User: My target is an FHA domain-containing protein from Micrococcus, and my binder is a nanobody.

Target sequence: GRPAAQPTGPALELDGRLLPLDGDDLILGRSAERADLVIPDSSVSREHLRLLTVGSTVTLLDLGSRNGVQVNGRRVEGSTTLRDGDVVTVGQTELLFFGGTGGRP

Starting nanobody: EVQLVESGGGLVQPGRSLTLSCAASGFTYDFDVYGWYRQAPGKQRELVAAIIPNVDAAIDSVRGRFTISRDNAKNSIYLQMNSLRPEDTALYYCARRAPGASPSSRLKYWGQGTQVTVSS

The predicted pose of the binder on its target:
């Protein structure tokens, strides 16, 4: 089947740029070789977290990252479901999550 | 070399339940995601439930009506579908991913699918 890369789909925002979640299973991390969403931050693990999209639900899974993951300032223990407007912090980088209804510049 | 066989589909009335099964055969590597996908006519294939063995977590969707489970002894995964509605009508596929050096290089293995039709 075709990828579900639509403007109304879930996305992260980094420094005003939208990063669509193009695919149902994405790895976010520092490594260009191993991550689908590359964050150039030395405090981010090579494979830091995983984003699984099931239906309209996006679940964030911490992949045993060295510095952890926070959502809205709270540490994620294992996994958490993201909601529209959530702020995801990895290392020193903040990402704003848009659900399937948001994400306009 | 890896084969996935889905079963358990059929024609059901709204509000009823079905359990889909997916049996794997052939040589297997350690896979890190198992999922059920569905594709309705004219729509893209979508993931509706997933299980992640390495994190020991299951992710269910469709507003809590679908639950995924696995039986490692039978090398099988299951999709329990409750409170079925006409919009759940679709061809349902089982899929597995092989581990890889890069997420973009990971292989996804598909079965041939099993049809679920919910008709009032």

How does this design sit on the target?

Advisor: The prediction finds no settled position for it. All structures and binding effects here, however believable, are computed rather than measured. Each mutant is compared with the baseline, meaning the best design so far, and residues are numbered sequentially along each chain, not by an antibody scheme.

User: What do A50G in CDR2 and R97Y in CDR3 do?

Advisor: This mutant ranks lower than the start. It loses a methyl group and trades a positive charge for an aromatic ring, but neither design docks reliably, so contacts cannot explain the drop.

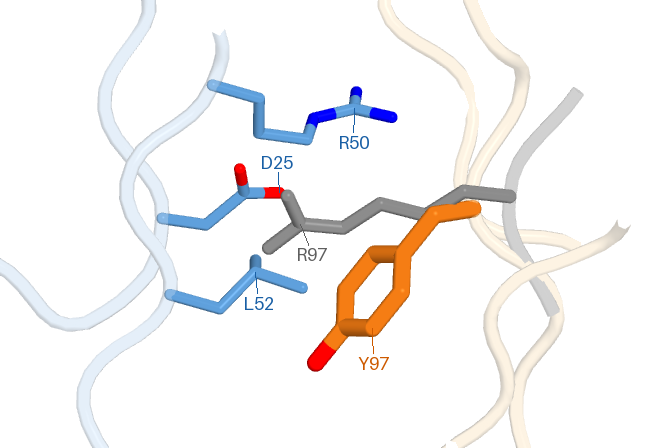
R97Y near target D25, R50 and L52, with the old binder overlaid on the new pose; the old side chain is gray, the new one orange and target residues blue. Only one of the repeated predictions is pictured each time, with dashes for its possible hydrogen bonds; the description keeps to bonds found in a majority of the models.

User: What about D32Y in CDR1, with R97K?

Advisor: Predicted binding is weaker, so the start remains the baseline. An acid becomes aromatic and one base replaces another, with the binder's placement still too uncertain to suggest a cause.

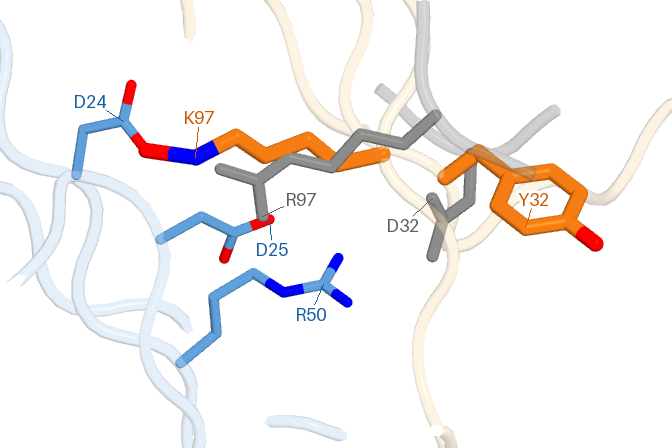
R97K and D32Y with target D24, D25 and R50.

User: And V33F alone, in CDR1?

Advisor: V33F scores far above the start and becomes the baseline. The binder now has a defined pose, with F33 resting against target D25 and L52, both in strands. The large ring probably covers this surface in a way the short valine cannot.

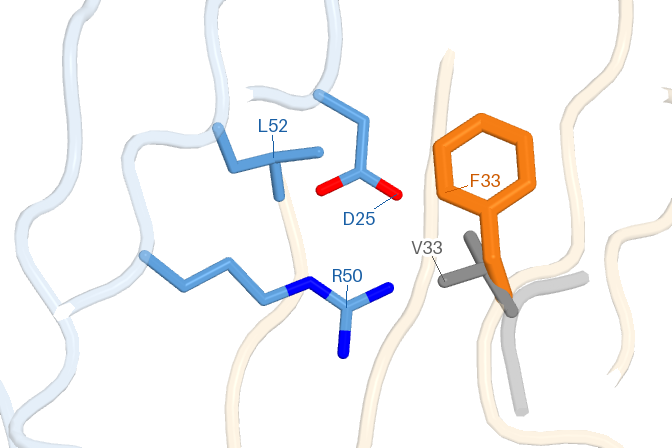
V33F with target D25, R50 and L52.

User: What happens on adding D32P and, in CDR3, R106A?

Advisor: The mutant ranks far lower. In the baseline, binder D32 forms a salt bridge with target R50, while binder R106 only grazes target L26. After the edits, the pose is uncertain. Proline removes the charge and may distort CDR1, though its effect is not isolated.

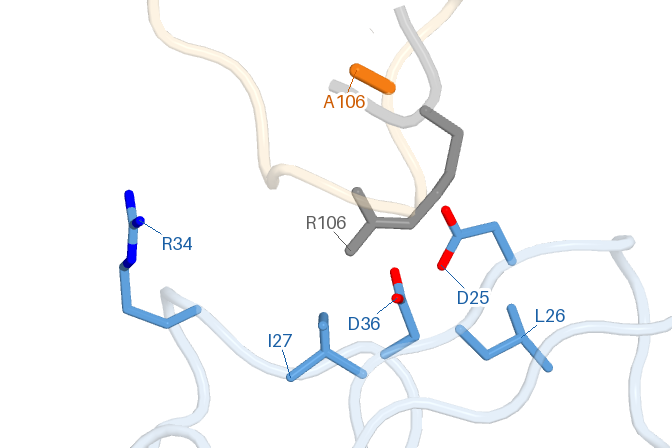
R106A with target D25, L26, I27, R34 and D36.

User: Suppose D32P comes with F33T instead?

Advisor: Predicted binding is much weaker, and no reliable pose remains. The binder gives up both the acid that pairs with target R50 and the ring lying on target D25 and L52. Small, polar threonine is probably a poor substitute for that ring.

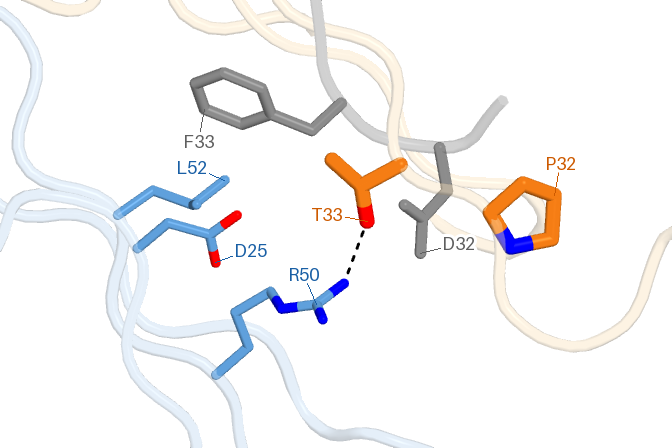
F33T and D32P with target D25, R50 and L52.

User: How do A50L and R97Q fare?

Advisor: They score far below the baseline and leave the placement unresolved. Beforehand, binder A50 sits against target L52, and binder R97 forms a salt bridge with target D25, despite the like charge of target R50 nearby. Leucine may crowd a tight spot, and neutral glutamine cannot keep the ion pair.

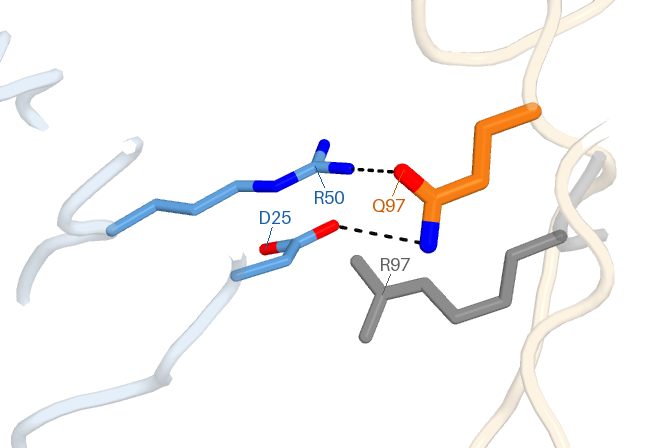
R97Q with target D25 and R50.

User: What about D32E with R106K?

Advisor: Predicted binding is about the same, so neither edit is kept. Binder E32 only brushes target R50, losing the salt bridge, while binder K106 exchanges a faint contact with target L26 for a salt bridge to target D22. The loss and gain may cancel.

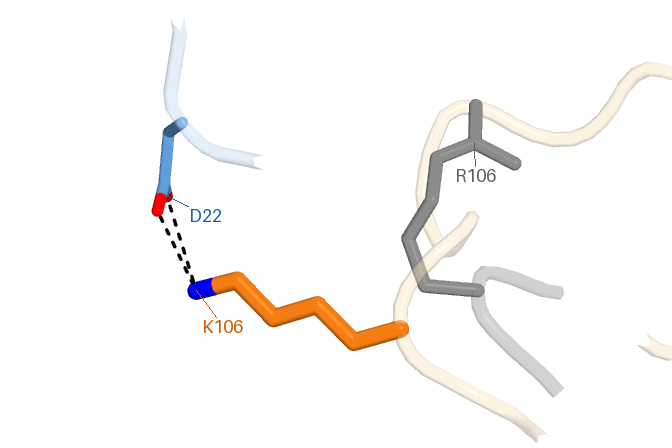
R106K with target D22, the old binder overlaid on the new pose.

User: And F33V with A101G in CDR3?

Advisor: The modelled interface deteriorates sharply. Binder V33 meets target R50 and L52 but misses D25, and binder I52 comes away from target R50. Binder G101 skims target E33, where alanine also reaches R34. A new hydrogen bond from binder R106 to the target R34 backbone does not compensate. Given the effect of V33F alone, losing the ring is the likely cause.

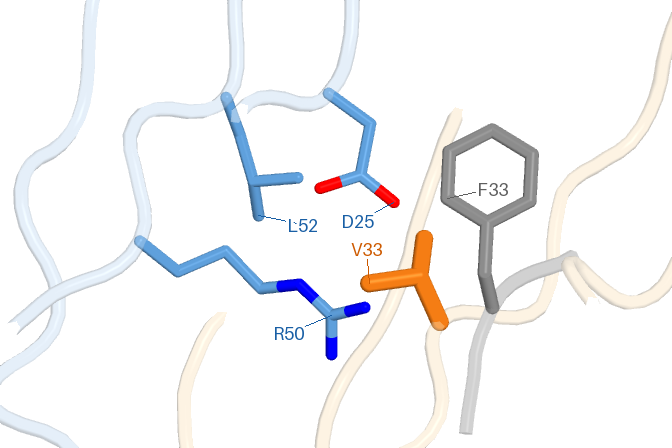
F33V with target D25, R50 and L52.

User: What comes of D32Q with V55K in CDR2?

Advisor: This is expected to be a far weaker binder, with no dependable pose. Glutamine cannot keep the salt bridge to target R50, and a long, charged lysine replaces the valine lying against target T59. Either edit could be responsible.

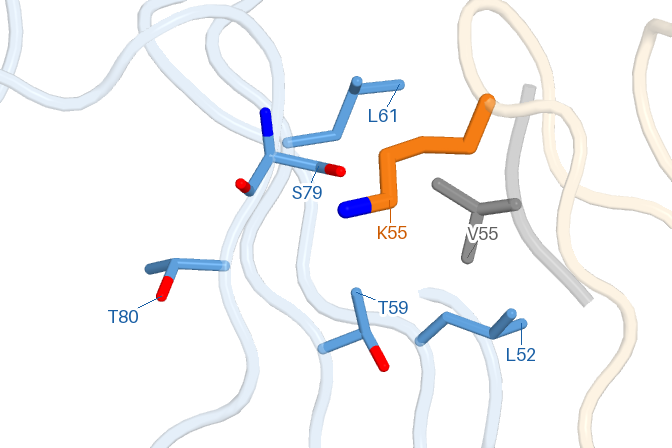
V55K with target L52, T59, L61, S79 and T80, the mutant overlaid on the earlier pose.

User: How about I52T and V55Y, both in CDR2?

Advisor: The pair ranks far lower, and the docking becomes uncertain. Baseline I52 leans on target R50 and L52, and baseline V55 on target T59. Threonine offers less nonpolar surface, while tyrosine may be too bulky for its site.

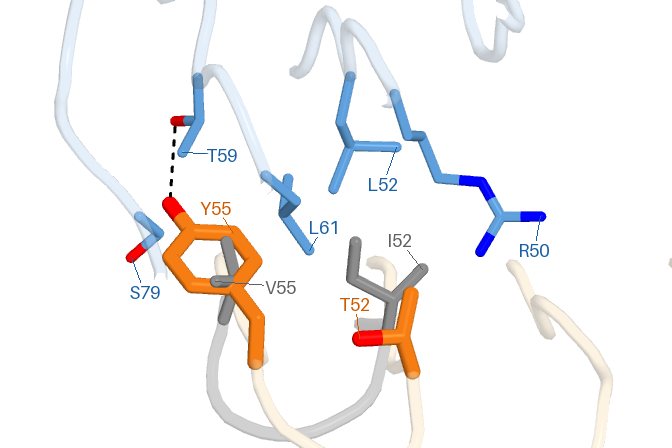
V55Y and I52T with target R50, L52, T59, L61 and S79.

User: What do V55P and, in CDR3, S102T do?

Advisor: The modelled interface improves, and both edits join V33F in the baseline. Binder position 55 moves from target T59 to L61 and L63, a nonpolar patch that plausibly suits proline's compact ring. Binder T102 lightly touches target A32, E33 and D36, where serine reaches only E33.

Elsewhere, binder I52 gains target L61, binder L47 makes a backbone-to-backbone hydrogen bond with target G55, and the backbone of binder N54 bonds to target R50. Binder D32 loses its salt bridge. The whole binder seems to resettle, and neither edit can take sole credit.

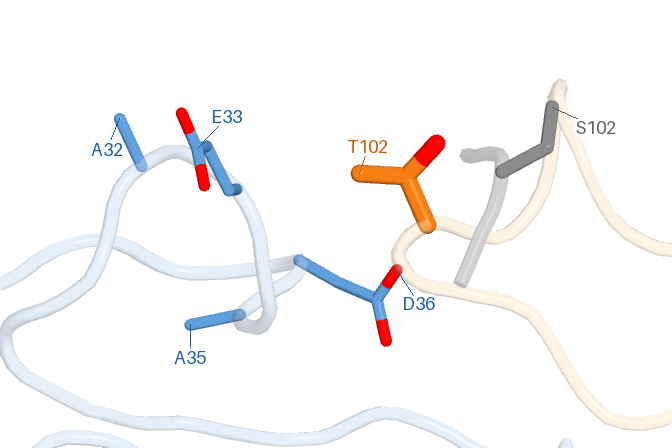
S102T with target A32, E33, A35 and D36, the old binder overlaid on the new pose.

User: And R97K together with A101G?

Advisor: Predicted binding is stronger, so both enter the baseline. Binder R97 pairs with target D24 and D25, whereas K97 pairs with D25 alone. Binder G101 keeps faint contact with target E33 and R34 but leaves A35. Binder T102 now nestles against target R34 and A35, and binder A57 against target L61.

This closer fit may outweigh the lost links from binder N54, P103 and K108 to target R50, D36 and D24, respectively. Both edits also occur in earlier, lower-ranking mutants, so a losing pair need not condemn each member.

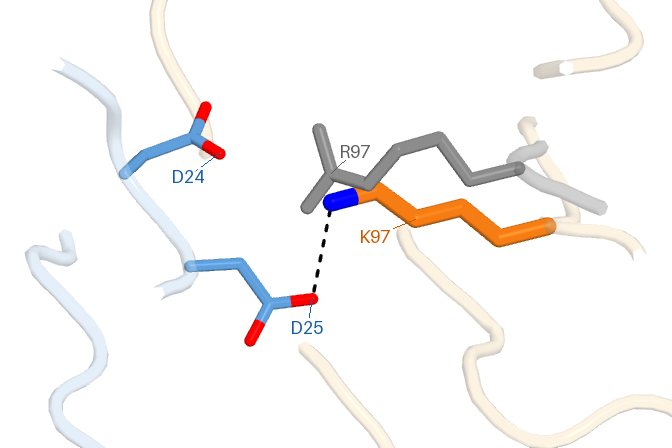
R97K with target D24 and D25.

User: What about A57S in CDR2 with P99F in CDR3?

Advisor: That mutant scores far below the baseline. Polar S57 hardly reaches target L61, on which alanine rests, and binder P55 loses that leucine too, although binder K97 fits closer to target D25. Binder position 99 has no consistent target contact either way, so any harm there may come through loop shape.

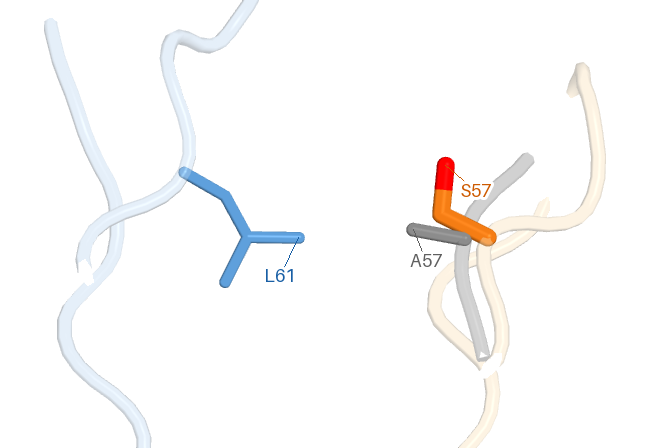
A57S with target L61.

User: How does P55V do with P103V in CDR3?

Advisor: Predicted binding is much weaker. Binder V55 contacts target T59 and L61 rather than L61 and L63. Binder position 103 leaves the target strand at D25, L26 and I27 for the loop at R34, A35 and D36, adding a backbone hydrogen bond to target E33.

Binder D32 and K108 regain salt bridges, but D32 also nears the like charge of target D25. Binder A57 loses target L61, and binder I59 loses target L52 and T59. The prolines may hold the loops in a better-fitting arrangement.

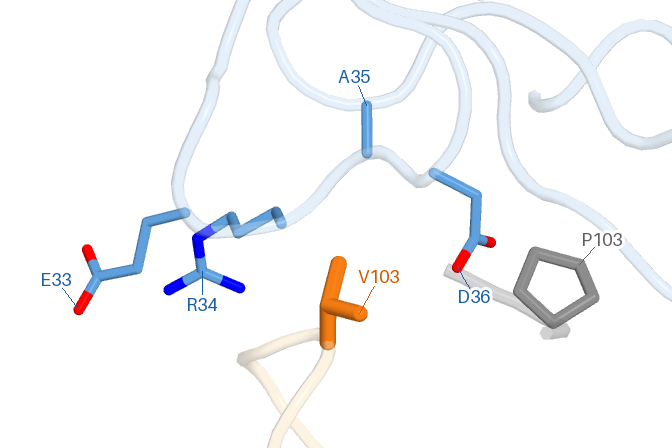
P103V with target E33, R34, A35 and D36, the old binder overlaid on the new pose.

User: What does P103R do alone?

Advisor: It ranks lower. The arginine lies against target D36 instead of the D25 to I27 strand. Binder T102 and S104 lose hydrogen bonds to target D36, and binder A57 slips off target L61. The salt bridge from binder D32 to target R50 returns, apparently without repaying those losses.

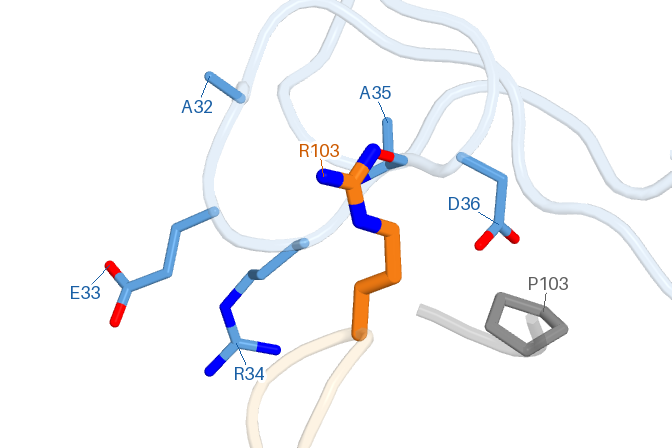
P103R with target A32, E33, R34, A35 and D36, the old binder overlaid on the new pose.

User: And P103G?

Advisor: The modelled interface deteriorates. Glycine gives up the same strand and merely grazes target D36. Again binder A57 loses target L61 while binder D32 regains its salt bridge. Since tiny and large replacements both fall short, proline's shape and rigidity probably matter more than size.

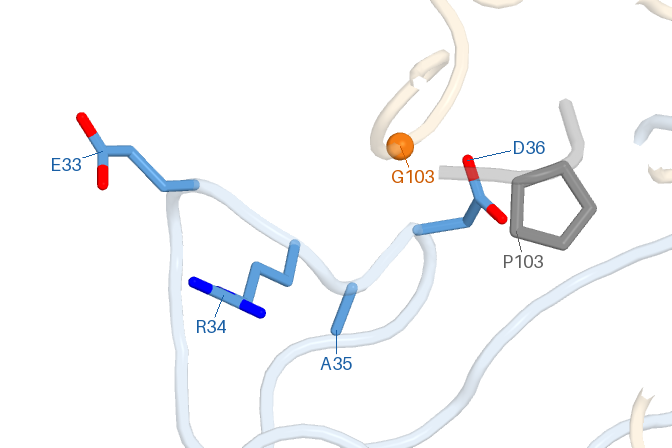
P103G with target E33, R34, A35 and D36, the old binder overlaid on the new pose.

User: What happens with D32M and G101R?

Advisor: The mutant is expected to be a much weaker binder and has no clear placement. In the baseline, the backbone of binder D32 hydrogen-bonds to target R50, and binder G101 skims target E33 and R34. Methionine removes a charge near target R50, and arginine may crowd or strain the CDR3 turn, but the effects cannot be separated.

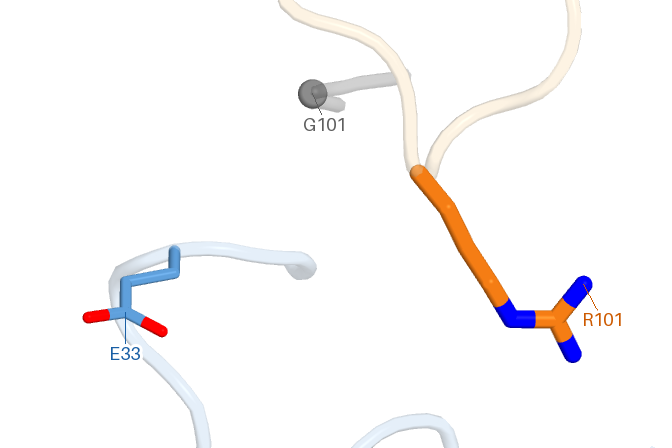
G101R with target E33, the mutant overlaid on the earlier pose.

User: How about A57S with P103V?

Advisor: It scores below the baseline. Binder S57 keeps only a marginal contact with target L61, and binder V103 again leaves the target strand for the E33 to D36 loop. Binder D32 and K108 regain salt bridges, but binder I59 loses target L52 and T59, and binder T102 loses target A35. Once more, added ion pairs seem not to replace close nonpolar contact.

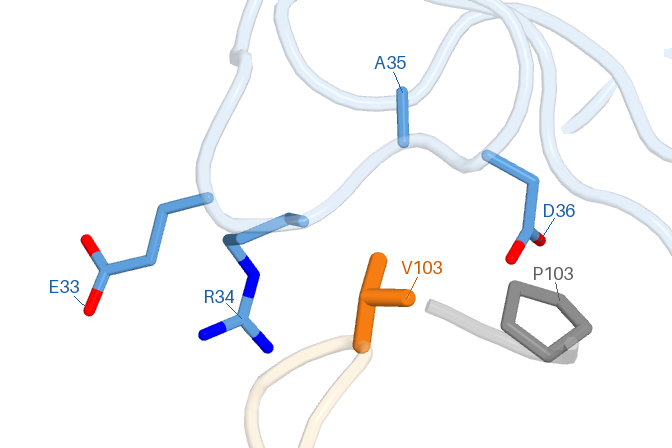
P103V with target E33, R34, A35 and D36, the old binder overlaid on the new pose.

User: Which design is best overall?

Advisor: The baseline carrying V33F, V55P, R97K, A101G and S102T. It ranks far higher than the start, and its interface is predicted with confidence.

Final nanobody: EVQLVESGGGLVQPGRSLTLSCAASGFTYDFDFYGWYRQAPGKQRELVAAIIPNPDAAIDSVRGRFTISRDNAKNSIYLQMNSLRPEDTALYYCARKAPGGTPSSRLKYWGQGTQVTVSS

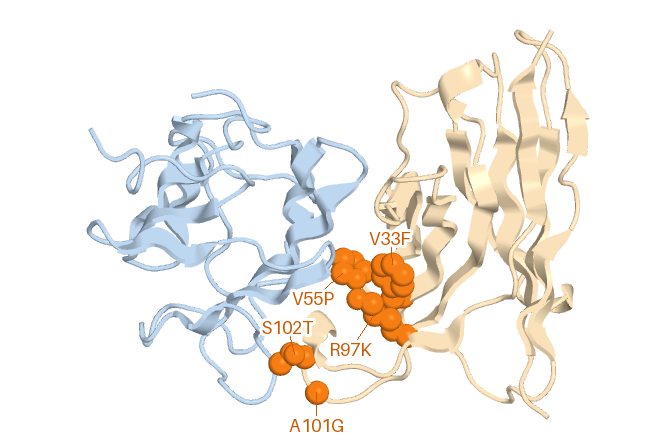
The final complex, with the target pale blue, the binder pale orange and side chains that differ from the start as orange spheres.

User: What does this target want from a binder?

Advisor: The predictions favor nonpolar cover over its strands. The clearest case is an aromatic ring at binder position 33, against target D25 and L52. Binder I52, P55, A57 and I59 spread hydrophobic side chains across target L52, V54, T59, L61 and L63. The framework joins in, with binder Y37 hydrogen-bonding to target D24 and the backbone of binder L47 to target G55.

In CDR3, they favor proline at 103 against target D25 to I27, a positive residue at 97 for target D25, and small hydroxyl-bearing residues at 102 and 104 to hydrogen-bond with target D36. Only positions 33 and 103 are tested by single edits, so the other preferences are less certain.

They argue against shrinking binder F33 or replacing P103 and, more tentatively, against bulk at binder positions 50, 55 and 101, polar residues at 52 and 57, or removing the acid at 32. Above all, they disfavor gaining salt bridges at the cost of a close fit on the target's strands.